Mutating a minibinder against a zinc ribbon protein

A proline, set in a short loop between two cysteines, is the landmark of this site on a zinc ribbon domain-containing protein from Streptomycetaceae. Around it lie leucines, arginines and a glutamate, spread over loops and helices. All structures and binding outcomes here are computational estimates, and none has been measured.

Target sequence: MSAVDAVDAVSVPGAGGAVAALEAPPVPCPLCRVPADPVTLRCPSCREDLSVLFRLRYAGRIDYNRALEALAAGEGPLALGLLHRAVAAEPGLRPARDLLESLGGAGPEGGEPVGREGDTP

Starting binder, 93 residues: GELFYRLASEELRRRYERLRREFEEAGRVFDMYFEEEDEYYKLIVFSVRLEDISGEEEIEVEYEYSVRLSREDIQLLISAHLSFYERKLARLR

Here is the predicted structure of the unmutated complex.
């Protein structure tokens, strides 16, 4: 009965190519209007450090990609926390919302936990 | 009453105003402003020579940021862009 693909196939997001890391295209340099180097995050022309702009633009995407790494390392609680942060930072980041739901994470933030209080008016 | 002035701290507003004047003295138009769309702040920033003003849209660099950015992150964003242009001005002199 140990059907690994039946138990954890969905919980290993790298199994499907659709859940692969999200691309974060290089941020254009404000001065030179050329894309930053994708590894160093510096403008190849004027050498300005554009890392803060990259982080701020792709905050949700960065946390999502880190969550995929955490899942690959078997760190489920860390991955869930990163997915919650990703959705909070970029609510329209559908891959993060879908993955969070598939792992049993919190649903819509506006949902009321009626059953938790045990007392209804 | 531009969105920039609502988002920027007083210190950053003074830095922006000084930088704008310094660019003007160097014969350039400098502008930085936000536009709000449904889920994004769109930041537009540019420095263009006065004689080239008619092509300003071609020189704009547009950045989209979530409206959920914290106040601190918005200040960091504005400060970073001001710093890039302060260094550009220094290179022009």
């Amino acid at each position: 009965m140990s059907a690994v693909d039946a138990v954890d196939a969905v919980s290993v997001p790298g199994a499907g190519g659709a859940v692969a890391a999200l691309e974060a295209p290089p941020v254009p340099c404000p001065l030179c209007r050329v894309p930053a180097d994708p590894v160093t995050l510096r403008c190849p022309s004027c050498r300005e450090d554009l890392s803060v702009l990259f982080r701020l633009r792709y905050a949700g995407r960065i946390d999502y990609n880190r969550a995929l790494e955490a899942l690959a390392a078997g760190e489920g609680p860390l991955a869930l926390g990163l997915l919650h942060r990703a959705v909070a930072a970029e609510p329209g980041l559908r891959p993060a919302r879908d993955l969070l739901e598939s792992l049993g994470g919190a649903g819509p933030e506006g949902g009321e936990p009626v059953g938790r209080e045990g007392d209804t008016p | 009453g531009e969105l920039f002035y609502r988002l920027a701290s007083e210190e950053l507003r003074r830095r922006y105003e000084r930088l704008r004047r310094e660019f003007e003295e160097a014969g350039r138009v400098f502008d930085m402003y936000f536009e709000e769309e449904d889920e994004y702040y769109k930041l537009i920033v540019f420095s263009v020579r006065l004689e080239d003003i008619s092509g300003e849209e071609e020189i704009e660099v547009e950045y989209e940021y979530s409206v959920r950015l914290s106040r601190e992150d918005i200040q960091l964003l504005i400060s970073a862009h001001l710093s890039f242009y302060e260094r550009k001005l220094a290179r022009l002199r």

The binder meets the target mainly through its third strand, its third helix and the loop between them. Each design mutates the working design, meaning the best one so far, and is compared with it.

1. Problem: Is Phe84Arg a good idea or a bad idea for binding? Solution: A bad idea; predicted binding drops sharply. Phe84, on the binder's third helix, rests against the target's Pro30, Leu31, Glu48, Leu50 and Leu53. Arginine gains a salt bridge to target Glu48 and a hydrogen bond to the backbone of Asp49, but loses both Leu31 and Leu53. The polar gains probably cannot pay for placing a charge in a largely hydrophobic patch. Phe84 stays.

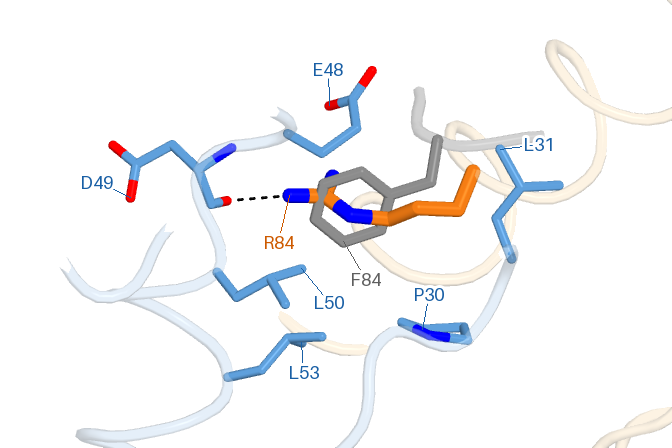
Phe84Arg beside target Pro30, Leu31, Glu48, Asp49, Leu50 and Leu53, with the old side chain gray, the new one orange and target residues blue. Each close-up shows one of several predicted models, with close polar atoms joined by dashes; a bond that most other predictions lack is treated as absent in the text.

2. Problem: With Ile59Thr in the binder, would the complex be more or less stable? Solution: About equally stable, by prediction. Ile59, on the third strand, makes a backbone hydrogen bond to target Arg33, whereas threonine lies against that arginine. Both side chains are beta-branched and suit a strand, which may make the exchange easy. The working design is unchanged.

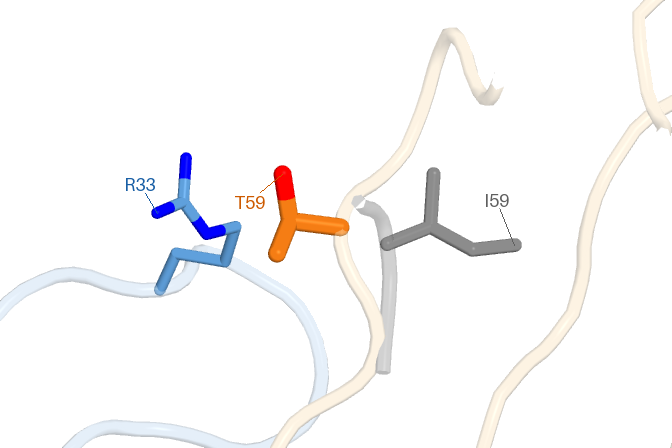
Ile59Thr beside target Arg33.

3. Problem: How does Arg87Tyr compare with the working design? Solution: It is predicted to underperform by a wide margin. Arg87, on the third helix, lies along target Glu48 and forms a salt bridge with it. The tyrosine variant cannot be placed reliably on the target, so its contacts are unknown. Losing the charge pair is a plausible cause, and Arg87 is retained.

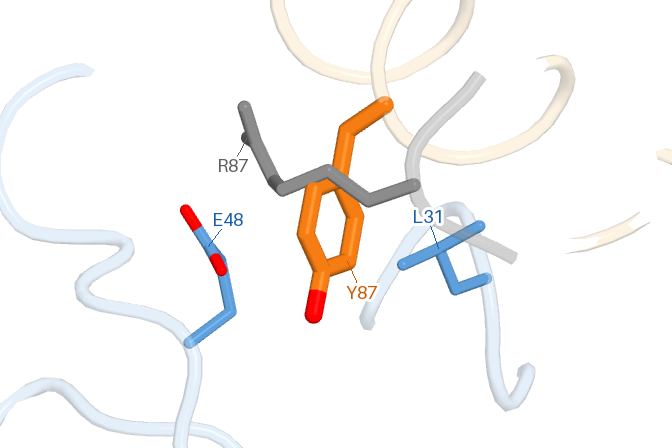
Arg87Tyr with target Leu31 and Glu48.

4. Problem: For binding, is Arg68Gly an upgrade or a downgrade? Solution: A predicted upgrade. Arg68, in the loop after the third strand, leans on target Pro91, while glycine only grazes Ala88 and Ala89. Binder Leu76 gains contact with target Leu56, and binder Ala80 with Val52, although binder His81, Tyr85 and Arg87 each lose a packing contact. A smaller, more flexible loop residue may let the helix settle differently. Arg68Gly enters the working design.

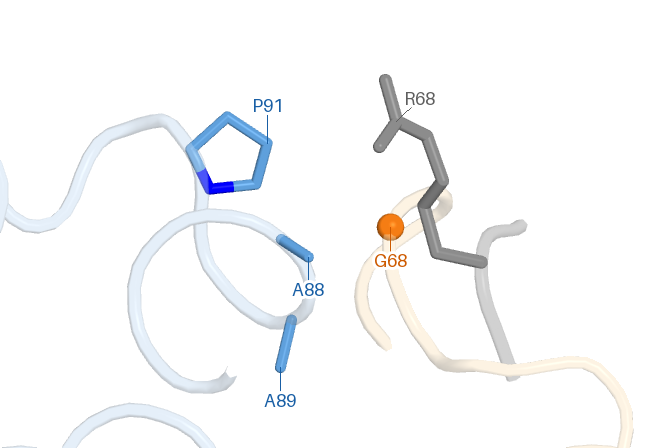
Arg68Gly near target Ala88, Ala89 and Pro91.

5. Problem: Should we expect Val61Phe to leave binding intact or change it? Solution: Expect a large change for the worse. In the working design, Val61 on the third strand touches target Pro28 and Arg33; phenylalanine meets Pro30 instead. Binder Tyr63, Tyr65 and Leu76 lose contacts with target Pro28, Arg57 and Leu56, respectively. In this setting the larger ring seems to disturb its neighbours, and it is not adopted.

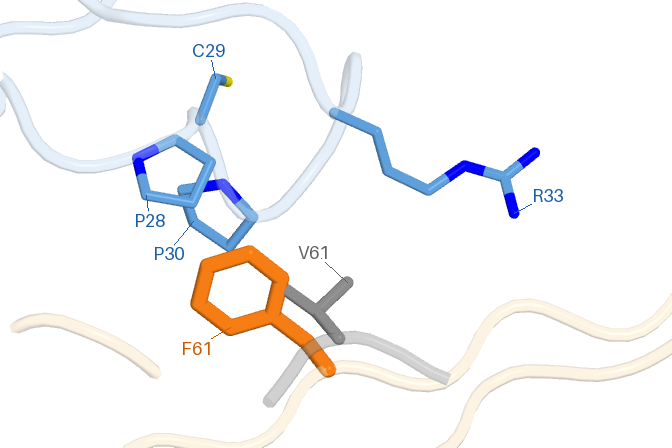
Val61Phe among target Pro28, Cys29, Pro30 and Arg33.

6. Problem: Briefly, what does Ile59Met/Glu64Trp/Leu76Asp do to binding? Solution: It has essentially no predicted effect. On the strand, Met59 sits against target Arg33 and Trp64 makes a backbone hydrogen bond to target Arg57, where the old residues made only faint contact. On the helix, Asp76 keeps Leu76's contact with target Leu56 but gives up Val52. Gains and losses may cancel, though their shares cannot be separated. None is carried forward.

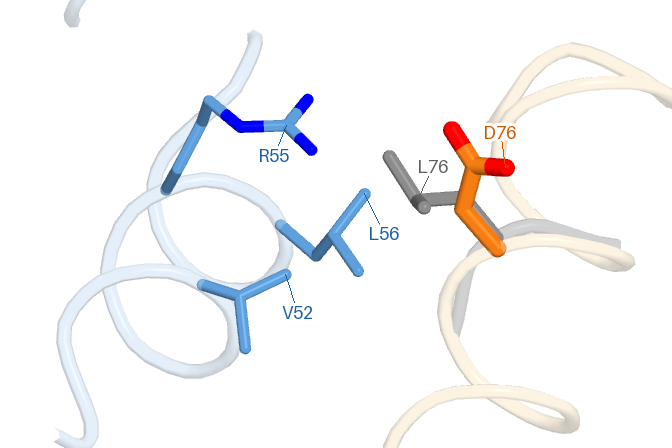
Leu76Asp beside target Val52, Arg55 and Leu56.

7. Problem: Leu69Trp: good idea or bad idea? Solution: Bad idea, as computed binding falls. Leu69, in the binder's loop, only brushes target Leu56, Ala59, Ala88 and Ala89. Tryptophan makes fuller contact with Leu56, and binder Tyr85 regains target Leu31. However, binder Tyr65 loses Leu56, and Val61 and Tyr63 lose target Pro28. The bulky indole may win its place at the strand's expense. Leu69 remains.

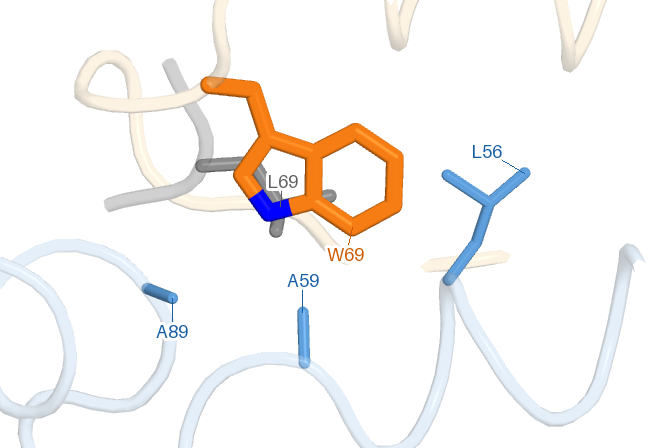
Leu69Trp near target Leu56, Ala59 and Ala89.

8. Problem: Would Phe84Leu make the complex more or less stable? Solution: More stable, according to the model. Leucine preserves phenylalanine's contacts with target Pro30, Glu48 and Leu50, though not Leu53. Elsewhere, binder Glu39 reaches target Gly92 and binder Tyr40 touches and hydrogen-bonds to Glu90, while binder Val61 loses target Pro28. Taken with the arginine result, this suggests that position 84 needs hydrophobic character but no aromatic ring. Phe84Leu joins Arg68Gly in the working design.

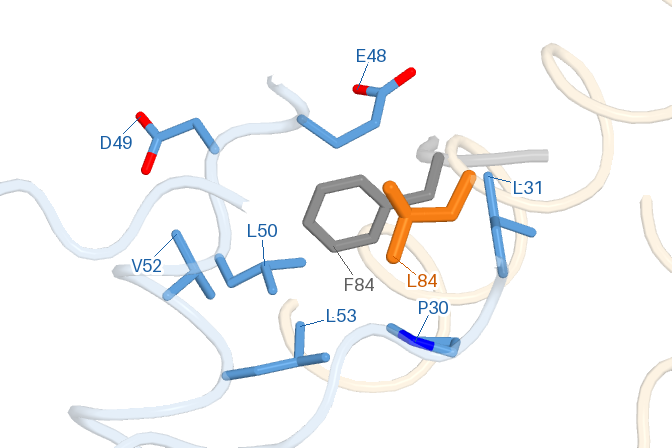
Phe84Leu among target Pro30, Leu31, Glu48, Asp49, Leu50, Val52 and Leu53.

9. Problem: With Leu84 in place, how does Val61Phe measure up against the working design? Solution: It is predicted to underperform again. Both valine and phenylalanine now rest on target Pro30, so the ring finds no new partner. Binder Glu39 and Tyr40 lose their contacts with target Gly92 and Glu90, perhaps because the extra bulk shifts the binder. Val61 stays.

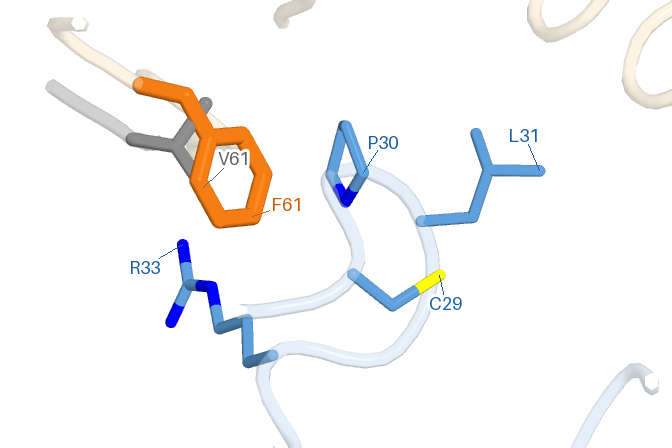
Val61Phe with target Cys29, Pro30, Leu31 and Arg33.

10. Problem: Is Leu69Gln/Leu77Phe/Arg91Phe an upgrade or a downgrade? Solution: A steep predicted downgrade. The old residues touch the target lightly: loop residue Leu69 at Leu56, Ala59 and Ala89, and helix residues Leu77 and Arg91 at Leu56 and Cys46, respectively. The variant yields no trustworthy binding arrangement. Added polarity, added bulk and a lost charge are all suspects, but none can be singled out. All three mutations are dropped.

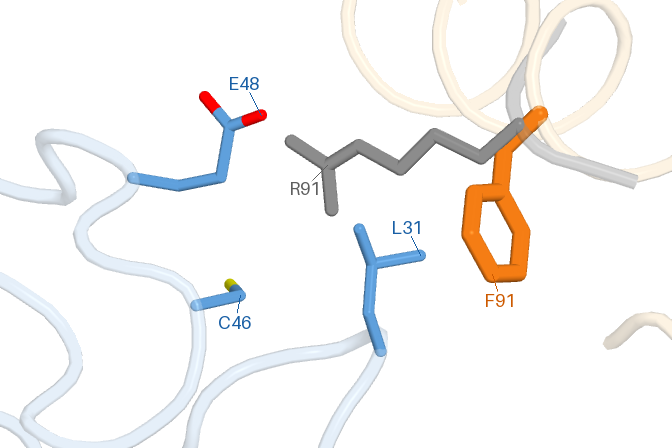
Arg91Phe, with the variant overlaid on the earlier design's pose, near target Leu31, Cys46 and Glu48.

11. Problem: Should Glu58Lys/Glu60Asn/Arg91Lys preserve binding or alter it? Solution: It is predicted to alter it, much for the worse. Local contacts hardly change: Lys58 keeps the strand's backbone hydrogen bond to target Arg33, Asn60 still skims Arg33, and Lys91 still skims target Cys46. Binder Glu39 and Tyr40 lose target Gly92, and binder Tyr63 loses Pro28. Removing two negative charges and adding a positive one near an arginine could be costly, though no mutation is isolated. The set is discarded.

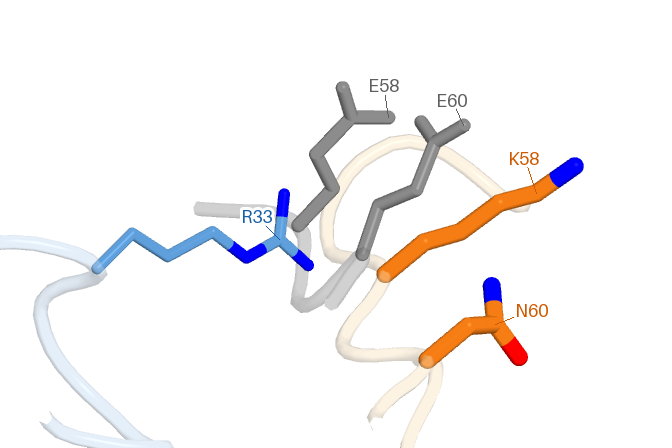
Glu58Lys/Glu60Asn beside target Arg33.

12. Problem: In short, what does Ser66Pro mean for binding? Solution: Little or no predicted change. Ser66, at the end of the third strand, hydrogen-bonds to the backbone of target Ala89 and touches Glu90. Proline cannot donate a hydrogen bond and instead nestles against target Arg57 and Ala89. Binder Ile59, Val61 and Val67 gain packing contacts, while Glu39 and Tyr40 lose contacts with target Gly92 and Glu90. The trade appears even, and Ser66 stays.

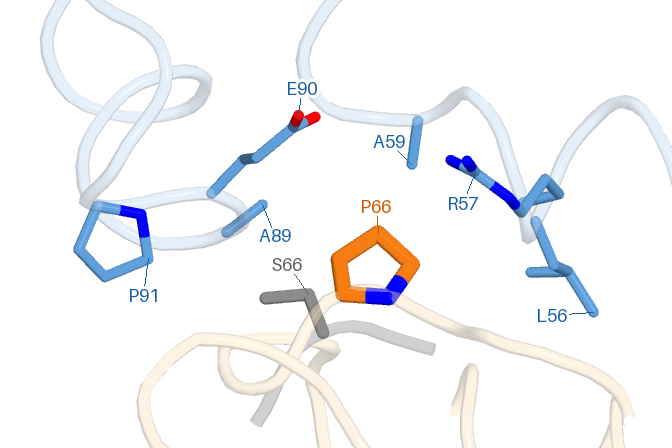
Ser66Pro among target Leu56, Arg57, Ala59, Ala89, Glu90 and Pro91.

13. Problem: Is Glu60Phe a good or a bad move? Solution: A bad one; modelled affinity declines. Either side chain at this strand position makes only glancing contact with target Arg33, and binder Glu39 and Tyr40 again lose target Gly92 and Glu90. The local contacts do not explain the decline, although losing a negative charge near the arginine may contribute. Glu60 is kept.

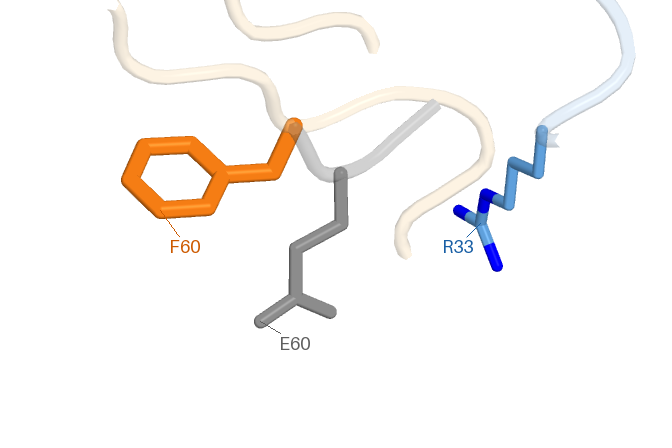
Glu60Phe near target Arg33.

14. Problem: If Arg87Ala went into the binder, would the complex gain or lose stability? Solution: It is predicted to lose stability. Alanine scarcely reaches target Glu48, so arginine's packing and salt bridge disappear. Binder Glu39 and His81 gain contacts, but Tyr40 loses packing and Glu64 loses its salt bridge to target Arg57. Since both a small and a large neutral replacement fare worse, the positive charge at position 87 probably matters. Arg87 remains.

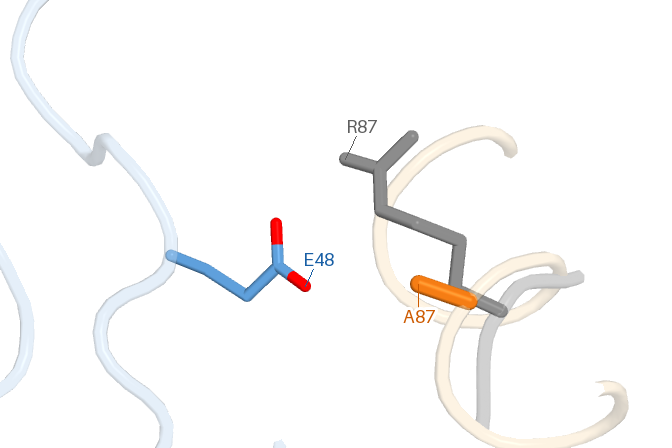
Arg87Ala opposite target Glu48.

15. Problem: How does Glu58Arg fare against the working design? Solution: It is predicted to fall far short. Glu58 makes a backbone hydrogen bond to target Arg33, whereas arginine holds no consistent contact with the target. The contacts of binder Glu39 and Tyr40 with target Gly92 and Glu90 also go. Repulsion from Arg33 would fit both this result and the earlier design containing Lys58. Glu58 stays.

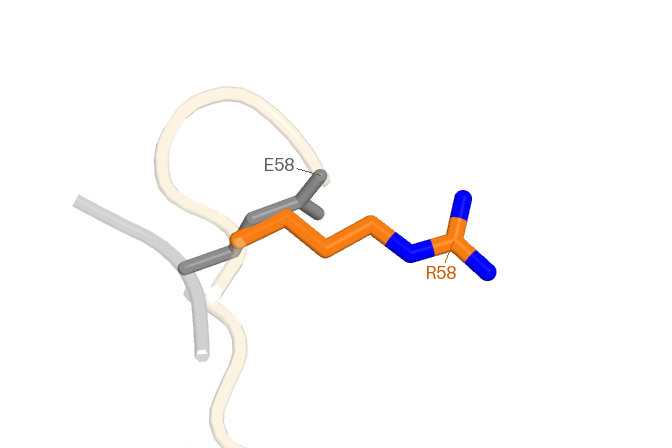
Glu58Arg, with the old binder overlaid on the new pose and no target residue close enough to be drawn.

16. Problem: Is Val61Phe/Ser66Pro/Leu76Asp an upgrade or a downgrade? Solution: An upgrade, by prediction. Phe61 keeps valine's contact with target Pro30, Pro66 trades Ala89 and Glu90 for target Arg57, and Asp76 largely withdraws from target Val52 and Leu56. Binder Glu39 and Glu57 gain hydrogen bonds to target Gly92 and Arg33, and binder Ile59 reaches target Leu31. Binder Tyr40 loses target Gly92, and binder Glu64 its salt bridge. Alone, Val61Phe was unfavorable and Ser66Pro neutral, while Leu76Asp appeared only in a neutral combination. The three may work together, but none can claim the credit. All are carried forward.

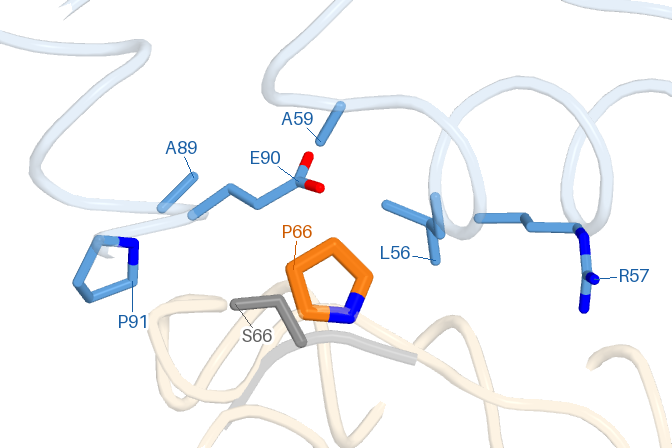
Ser66Pro with target Leu56, Arg57, Ala59, Ala89, Glu90 and Pro91.

The best design overall is Val61Phe/Ser66Pro/Arg68Gly/Leu76Asp/Phe84Leu. It is predicted to bind far better than the starting binder, and its interface is modelled with confidence.

Final sequence: GELFYRLASEELRRRYERLRREFEEAGRVFDMYFEEEDEYYKLIVFSVRLEDISGEEEIEFEYEYPVGLSREDIQDLISAHLSLYERKLARLR

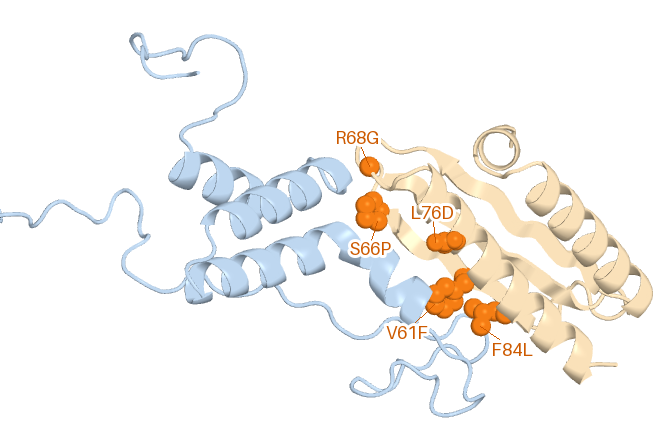
The final complex, with the target pale blue, the binder pale orange and side chains that differ from the start shown as orange spheres.

What does this target want from a binder? The predictions favor a hydrophobic residue at binder position 84, with leucine the best of those tried, against target Pro30, Leu50 and Leu53. Binder Ile59, Phe61, Tyr85 and Lys88 add cover over target Pro30 and Leu31, while Tyr65, Leu69, Asp73 and Leu77 surround target Leu56. Beside this packing, the models favor arginine at binder position 87 to pair with target Glu48, joined in the final design by binder Arg91.

They also favor glycine at binder position 68, which ends up in a backbone hydrogen bond with target Ala89, and glutamates at 58 and 60 near target Arg33. Position 59 appears tolerant. The predictions argue against arginine at 84, positive charge at 58, neutral replacements at 87, tryptophan at 69 and phenylalanine at 60. Phenylalanine at 61 is favored only in company with Pro66 and Asp76.